Researcher: What stands out at this site is an aromatic residue on a target helix, a phenylalanine with an arginine further along the same helix. The target is the small ribosomal subunit protein uS8 from Candidatus Woykebacteria, or possibly one domain of it.
Target sequence: MISDPIADMLTTIKNGYMAKKEVVRVPSSEFKKKLLKKLVDLEYIKSVIVDDSGKKIDIELLYRNSSPGIVRVKRISKPSLRVYVSKKRLPKVSLLSTIILSTPAGLLTAFEARGKGVGGEVICEVW
The binder is a 64-residue minibinder, and this is its first parent sequence.
Starting binder: GFDELRREVKRIVEEFADYTRAVIFEELYYLFKRYVKKEGYDEEEVAIVIREEYERTKKELRSR

This is the structural model for those sequences.
Amino acid sequence: MISDPIADMLTTIKNGYMAKKEVVRVPSSEFKKKLLKKLVDLEYIKSVIVDDSGKKIDIELLYRNSSPGIVRVKRISKPSLRVYVSKKRLPKVSLLSTIILSTPAGLLTAFEARGKGVGGEVICEVW
Amino acid sequence: GFDELRREVKRIVEEFADYTRAVIFEELYYLFKRYVKKEGYDEEEVAIVIREEYERTKKELRSR
């Protein structure tokens, strides 16, 4: 069995929104902290707090006028099949969704990666 | 070329500043469809301009 902690976290966030929860909790990792920080900056979630033990992350979900911050997620690159793209093969920038890549310059949206002229691993798509 | 589009995006983002990203982009979607379908602009080009102005306006609002 091949685990995918990033897919698990994204599913937990999505399910939390569907259940109208205020906070969801996931096991901590350095990559999850970076990805969640990016989601906070993009205003898809409200905040993140690593608990006192350092083992868990509490993710505060974002609602405005009863509307959730995220309505859909898709895991793209997986441990069973990684997806990398060069700058010339970046996903097209679409209006409604945001694709996040892991690049040498950090976690970037496809929009940001195009502006910086870098490619990378295509992590996920968020609506 | 996209001066009017940028002004319309700024107005919408400012008007809906208290809403989630998803709601703001639902409003911007109607503007996107007008430029792409009625005026024939390229989809990706219009999406890029809208996202540029969205980010610029959000940055302005945060600095106020």
What surrounds that phenylalanine, and how far can the answers be trusted?

Modeller: It is F111, and the arginine is R114. Nearby lies a loop, K92 to L96, rich in greasy side chains. A second loop, R64 to I70, is more polar, and E43 and Y44 lie at another edge. The binder meets all this with its second and third helices and the loop before the second. Both the structures and the binding effects I describe are computed; nobody has measured them.

Researcher: First round: E44→V and I50→L, both in the binder's third helix. Would these substitutions improve or spoil binding to the target?

Modeller: They are predicted to spoil it, so the parent sequence stays. E44 pairs with target R114, packs on K92 and hydrogen-bonds to the backbone of V93; I50 packs on L95. The new side chains have no reliable modelled placement. Valine can neither pair charges nor hydrogen-bond through its side chain, which may be part of the cost.

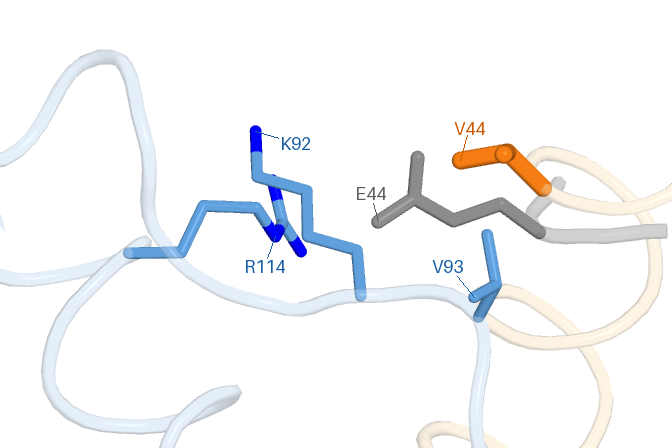
E44→V beside target residues K92, V93 and R114, with the old side chain gray, the new one orange and the target's residues blue. Throughout, dashed lines are the polar contacts of just the one model drawn; the discussion ignores those that don't recur across predictions.

Researcher: Imagine a binder that differs from the parent sequence only by Y29→F, in the second helix, and E44→R. How would its affinity compare?

Modeller: Lower, by prediction, and the parent is kept. Y29 packs on target L95 and L96, while E44 has the contacts just described. Neither replacement is placed with confidence. Arginine at 44 would bring positive charge towards K92 and R114, a likely source of repulsion. What Y29→F does alone stays unknown.

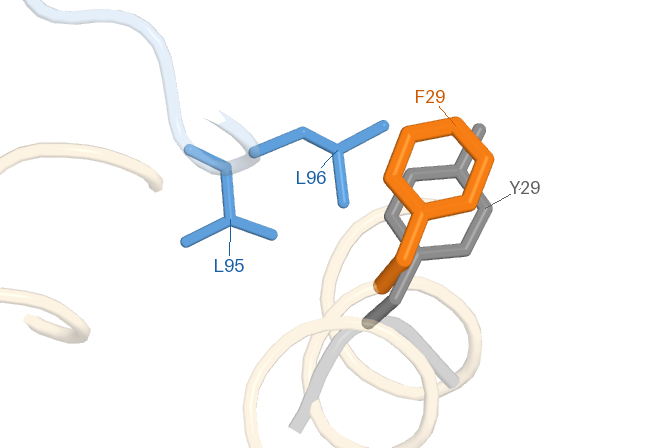
Y29→F beside target residues L95 and L96.

Researcher: Tighter or looser after A22→E in the second helix and A47→L in the third?

Modeller: Much looser, according to the model, so neither is carried forward. A22 only grazes target P68, and A47 packs on V93, S94 and L95. The variant's contacts can't be read reliably. Leucine is bulkier than alanine and may crowd position 47, but glutamate at 22 could equally be to blame.

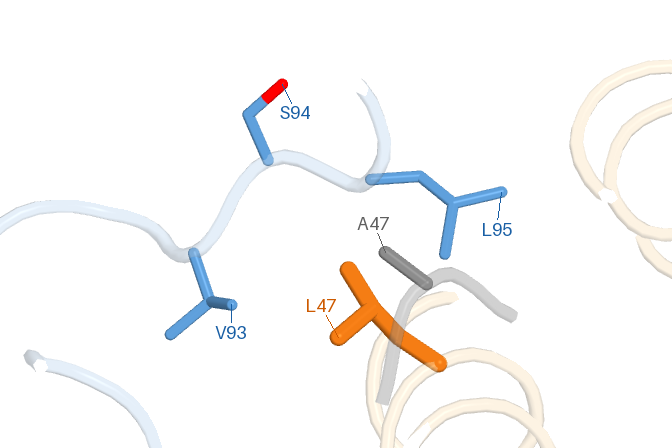
A47→L beside target residues V93, S94 and L95.

Researcher: Next, D18→E in the loop and R21→E at the start of the second helix. Is this variant predicted to strengthen or weaken binding?

Modeller: To weaken it greatly; the parent sequence remains. R21 hydrogen-bonds to target Y44 and packs on it, whereas D18 has only slight contact with R64 and N65. No dependable pose shows what replaces these contacts. The charge reversal at 21 probably hurts, given E43 next to Y44.

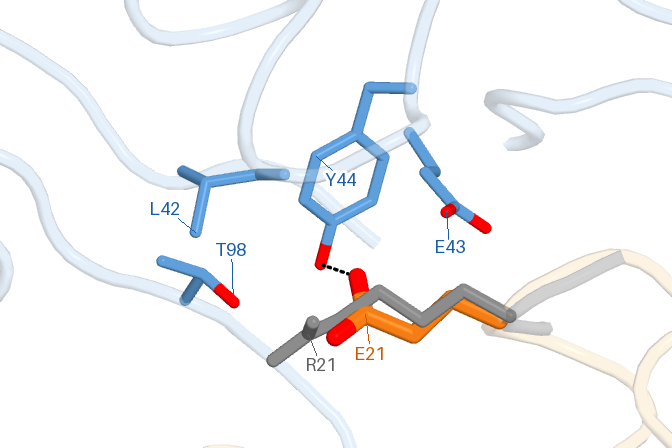
R21→E beside target residues L42, E43, Y44 and T98.

Researcher: Do Y19→F in the loop and E52→T in the third helix improve or spoil binding?

Modeller: Neither, as far as the prediction can tell, and the parent stays. F19 still packs on target N65, as Y19 does. E52 packs on F111, and T52 hardly reaches it. The tyrosine's hydroxyl seems to matter little here.

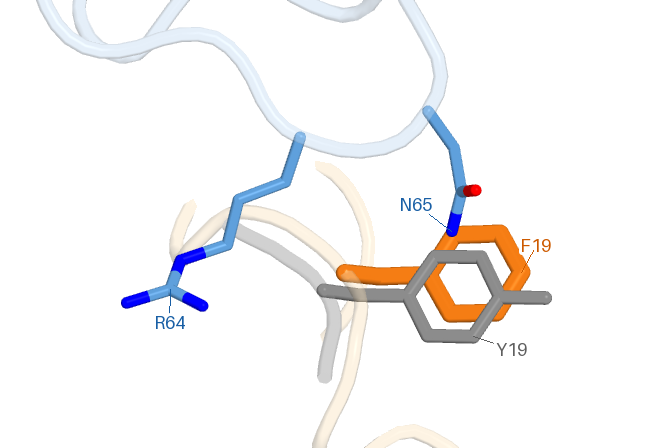
Y19→F beside target residues R64 and N65.

Researcher: Now a version with R21→W and Y29→L, both in the second helix. How does its affinity compare with the parent's?

Modeller: Far lower, the model suggests, so the parent is unchanged. R21's hydrogen bond to target Y44 and Y29's packing on L95 and L96 are both at stake, and the new arrangement is unclear. Tryptophan carries no positive charge to place near E43, which may count against it. The two effects can't be separated.

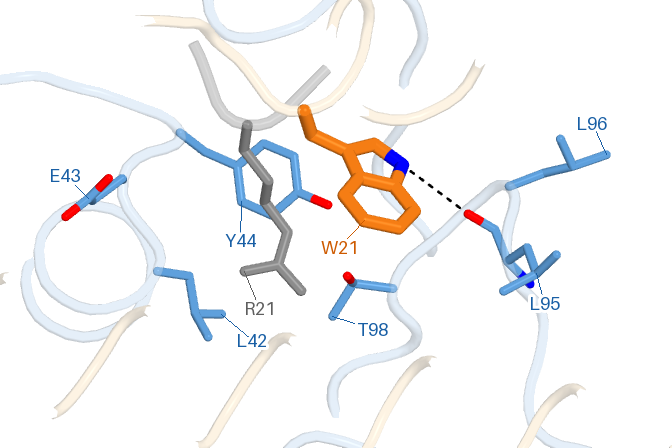
R21→W beside target residues L42, E43, Y44, L95, L96 and T98.

Researcher: Tighter or looser with A22→R in the second helix and R51→L in the third?

Modeller: Much tighter, by prediction, and both substitutions enter the parent sequence. R22 hydrogen-bonds to target S67 and packs on V71, where A22 made little contact. R51 gives up hydrogen bonds to the backbone of S94, L95 and S97; L51 packs instead on V93, L95 and F111. A greasy side chain plausibly suits that patch better, though the round doesn't divide the credit. E44 keeps its salt bridge with R114 but loses its contacts with K92 and V93.

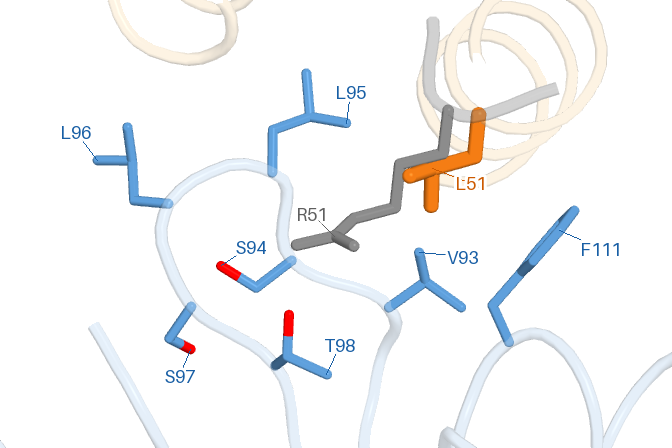
R51→L beside target residues V93, S94, L95, L96, S97, T98 and F111.

Researcher: From that new parent, are D18→N in the loop and F25→Y in the second helix predicted to strengthen or weaken binding?

Modeller: To weaken it, so the parent holds. N18 keeps the backbone hydrogen bond to target N65, and Y25 still packs on L95. Elsewhere, T20 loses its hydrogen bond to S67 and R21 loses the one to Y44. Those losses fit the result, but the contacts don't show which substitution causes them.

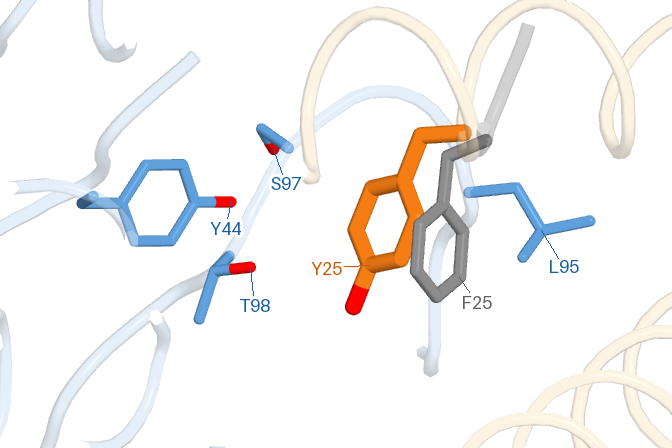
F25→Y beside target residues Y44, L95, S97 and T98.

Researcher: E55→L and R62→K, both in the third helix: improve or spoil?

Modeller: Spoil, in the model's estimate; the parent stays. L55 packs on target F111, which E55 hardly touches. K62 keeps the salt bridge with E43 but loses R62's hydrogen bond to the backbone of D41. That lost bond may matter, and the extra greasy contact doesn't rescue the variant.

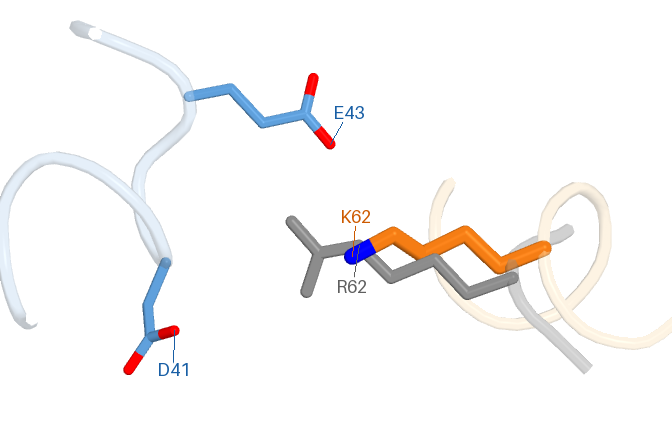
R62→K beside target residues D41 and E43.

Researcher: Suppose only Y19→E and E44→Q are changed. How would affinity compare?

Modeller: Roughly unchanged, by prediction, and the parent is retained. E19 hydrogen-bonds to target N65 instead of packing on it. Q44 loses the salt bridge with R114 but packs on K92 and V93 and hydrogen-bonds to the backbone of V93. Glutamine's polarity may partly make up for the missing charge.

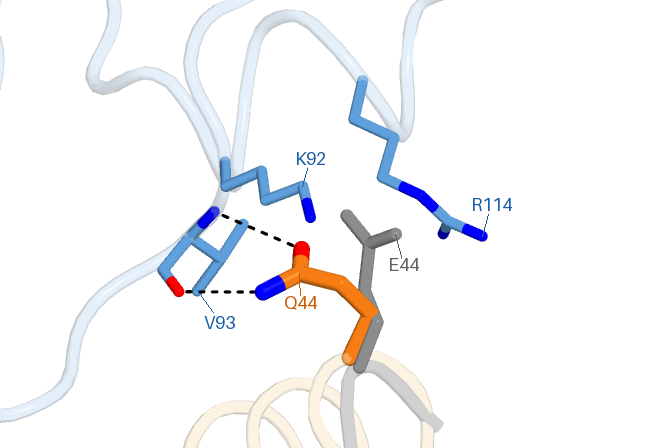
E44→Q beside target residues K92, V93 and R114.

Researcher: Tighter or looser after D18→G and Y19→Q, neighbours in the loop?

Modeller: Looser, the prediction says, so both are dropped. Q19 hydrogen-bonds to target N65, and the backbone hydrogen bond at 18 moves from N65 to R64. T20 loses its hydrogen bond to S67, and L51 no longer packs on V93. Glycine's flexibility may disturb the loop, but that is only a guess.

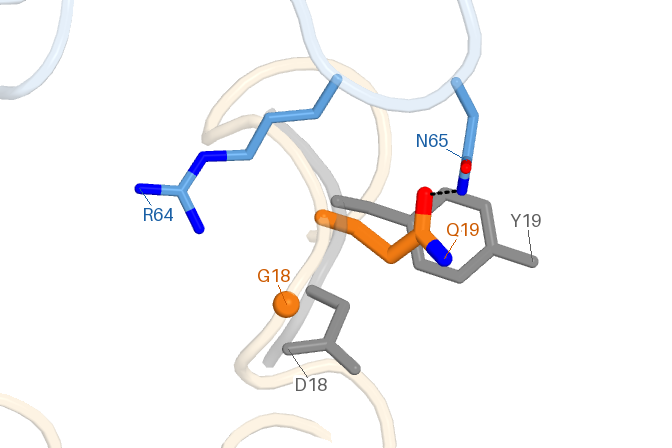
Y19→Q and D18→G beside target residues R64 and N65.

Researcher: In the third helix, E43→D and L51→D. Predicted to strengthen or weaken binding?

Modeller: To weaken it severely; the parent sequence stands. E43 pairs with target K92, and L51 packs on V93, L95 and F111. The variant has no trustworthy pose. A charged aspartate is a poor match for that greasy patch, a likely reason, though E43→D may contribute.

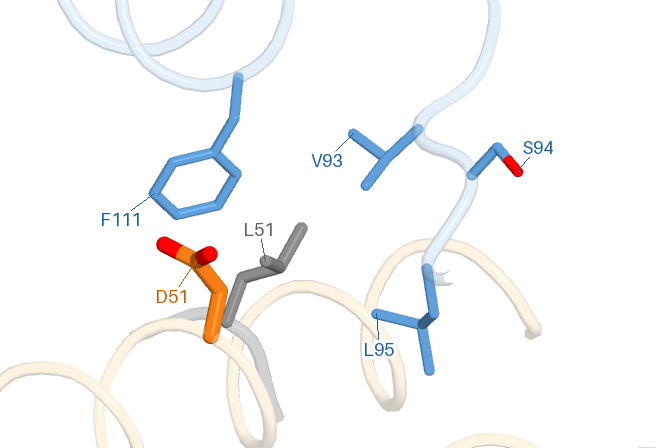
L51→D beside target residues V93, S94, L95 and F111.

Researcher: A47→T and I48→F, side by side in the third helix: improve or spoil?

Modeller: Improve, by prediction, and both join the parent. T47 packs on target V93 as well as L95. F48 packs on V93, F111 and R114, where I48 has only marginal contact with F111 and R114. The larger aromatic side chain probably helps, but the two substitutions come as a pair.

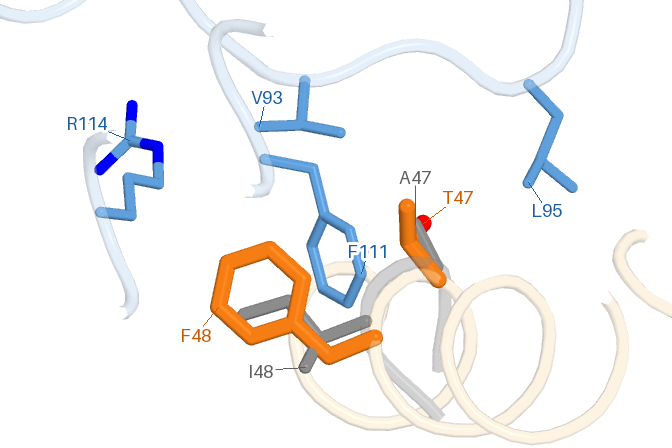
I48→F and A47→T beside target residues V93, L95, F111 and R114.

Researcher: Against this new parent, how would affinity compare with T20→D in the loop and R22→S in the second helix?

Modeller: Far lower in the prediction, so neither is kept. T20 packs on target R64 and S67 and hydrogen-bonds to S67; R22 packs on V71. Their replacements aren't confidently placed. Serine is much shorter than arginine and probably gives up reach, but T20→D may be just as costly.

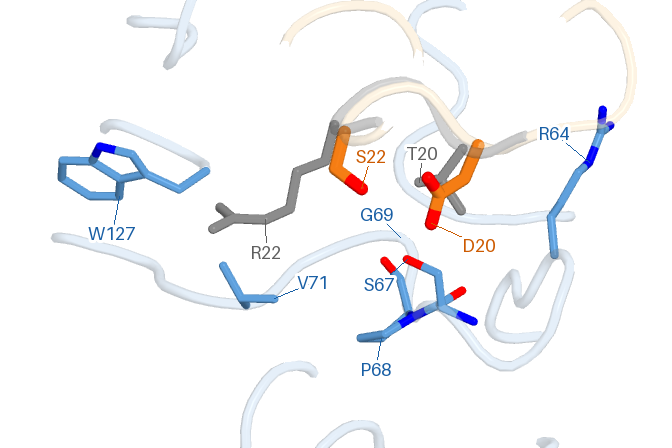
T20→D and R22→S, laid onto the earlier design's pose, beside target residues R64, S67, P68, G69, V71 and W127.

Researcher: Tighter or looser with T20→Y and F48→W?

Modeller: Much looser, as modelled; the parent is untouched. Y20 packs on target L62 and R64 but loses T20's contacts with S67. W48 keeps F111 and R114 but loses V93. E44's salt bridge with R114 and R22's packing on V71 also go. Extra bulk may be the problem at either position.

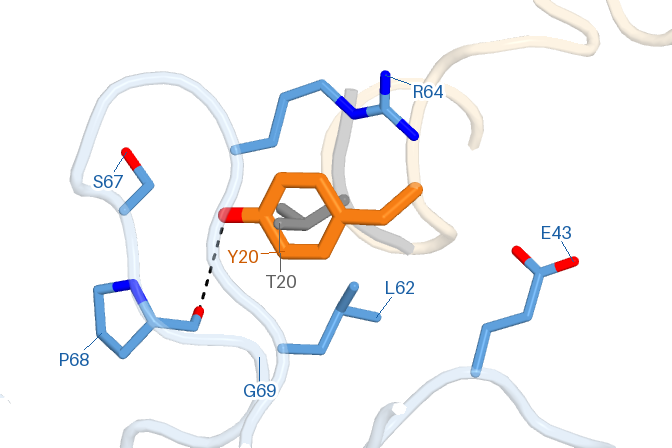
T20→Y beside target residues E43, L62, R64, S67, P68 and G69.

Researcher: Are E44→I and F48→N predicted to strengthen or weaken binding?

Modeller: To weaken it, so the parent remains. I44 has no lasting contact with the target, so the salt bridge with R114 is gone. N48 only brushes F111, losing the packing on V93 and R114. Asparagine is smaller and more polar than phenylalanine, which plausibly explains part of the loss.

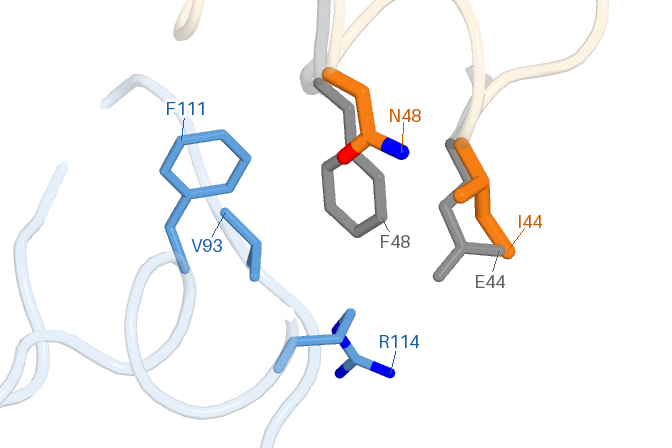
F48→N and E44→I beside target residues V93, F111 and R114.

Researcher: I50→V and K58→N, both in the third helix: improve or spoil?

Modeller: Neither, the model indicates, and the parent sequence stays. V50 still packs on target L95. N58 replaces K58's salt bridge with E43 by a hydrogen bond. Valine remains greasy, which may be why it is tolerated.

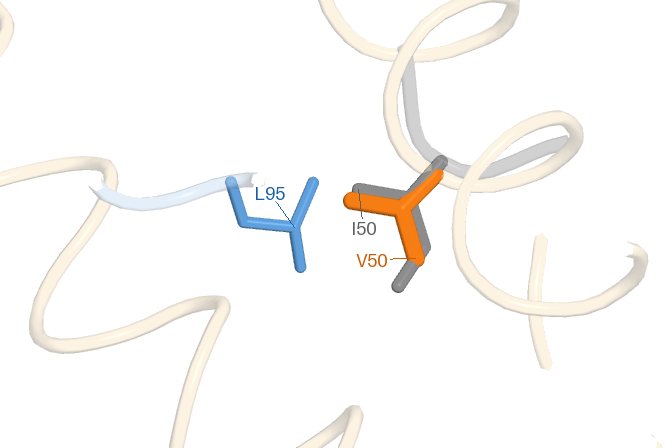
I50→V beside target residue L95.

Researcher: And Y19→E in the loop with E26→Q in the second helix. How does affinity compare?

Modeller: Higher, by prediction, so both are carried forward. E19 hydrogen-bonds to target N65 where Y19 packs on it. Neither E26 nor Q26 holds a steady contact. R22 gains a hydrogen bond to the backbone of P68 and packing on W127. Those gains fit the result, but the contacts don't reveal which substitution produces them.

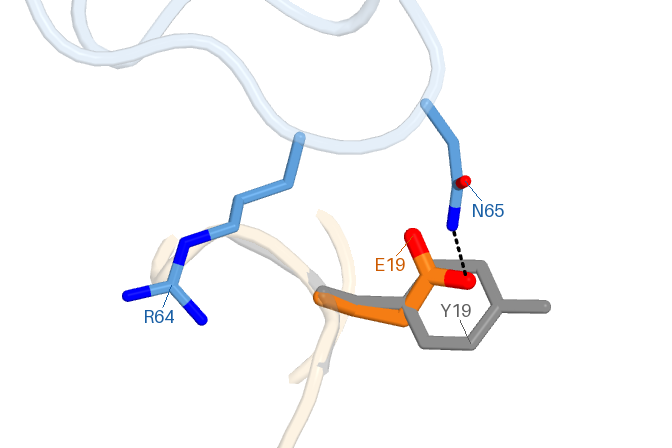
Y19→E beside target residues R64 and N65.

Researcher: Which sequence is the overall best?

Modeller: This last one, predicted to bind far better than the starting design.
Final binder: GFDELRREVKRIVEEFADETRRVIFQELYYLFKRYVKKEGYDEEEVTFVILEEYERTKKELRSR

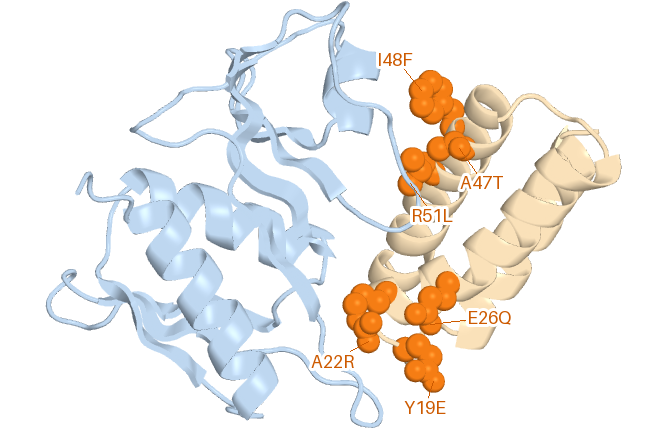
The whole final complex, with the target pale blue, the binder pale orange and the side chains that differ from the start as orange spheres.

Researcher: So what does this target want from a binder?

Modeller: The predictions favor a greasy face on the third helix against V93, L95 and F111: leucine at 51, phenylalanine at 48, a small threonine at 47, and isoleucine or valine at 50. Aspartate at 51, asparagine or tryptophan at 48 and leucine at 47 all appear in weaker variants. On the second helix, F25, Y29 and F32 extend the packing on L95 and L96.

Around that patch, charge and polarity matter. Arginine at 22 suits the S67 to V71 stretch and W127, while arginine at 21 serves L42 and Y44. Position 44 favors glutamate facing R114; glutamine is tolerated in one pairing, but valine, isoleucine and arginine all sit in weaker variants. R62 reaches D41 and E43. In the loop, threonine at 20 suits S67, with aspartate and tyrosine both in much weaker variants, whereas position 19 is more forgiving.

Since every round changes two residues, these are leanings for single positions, not proofs.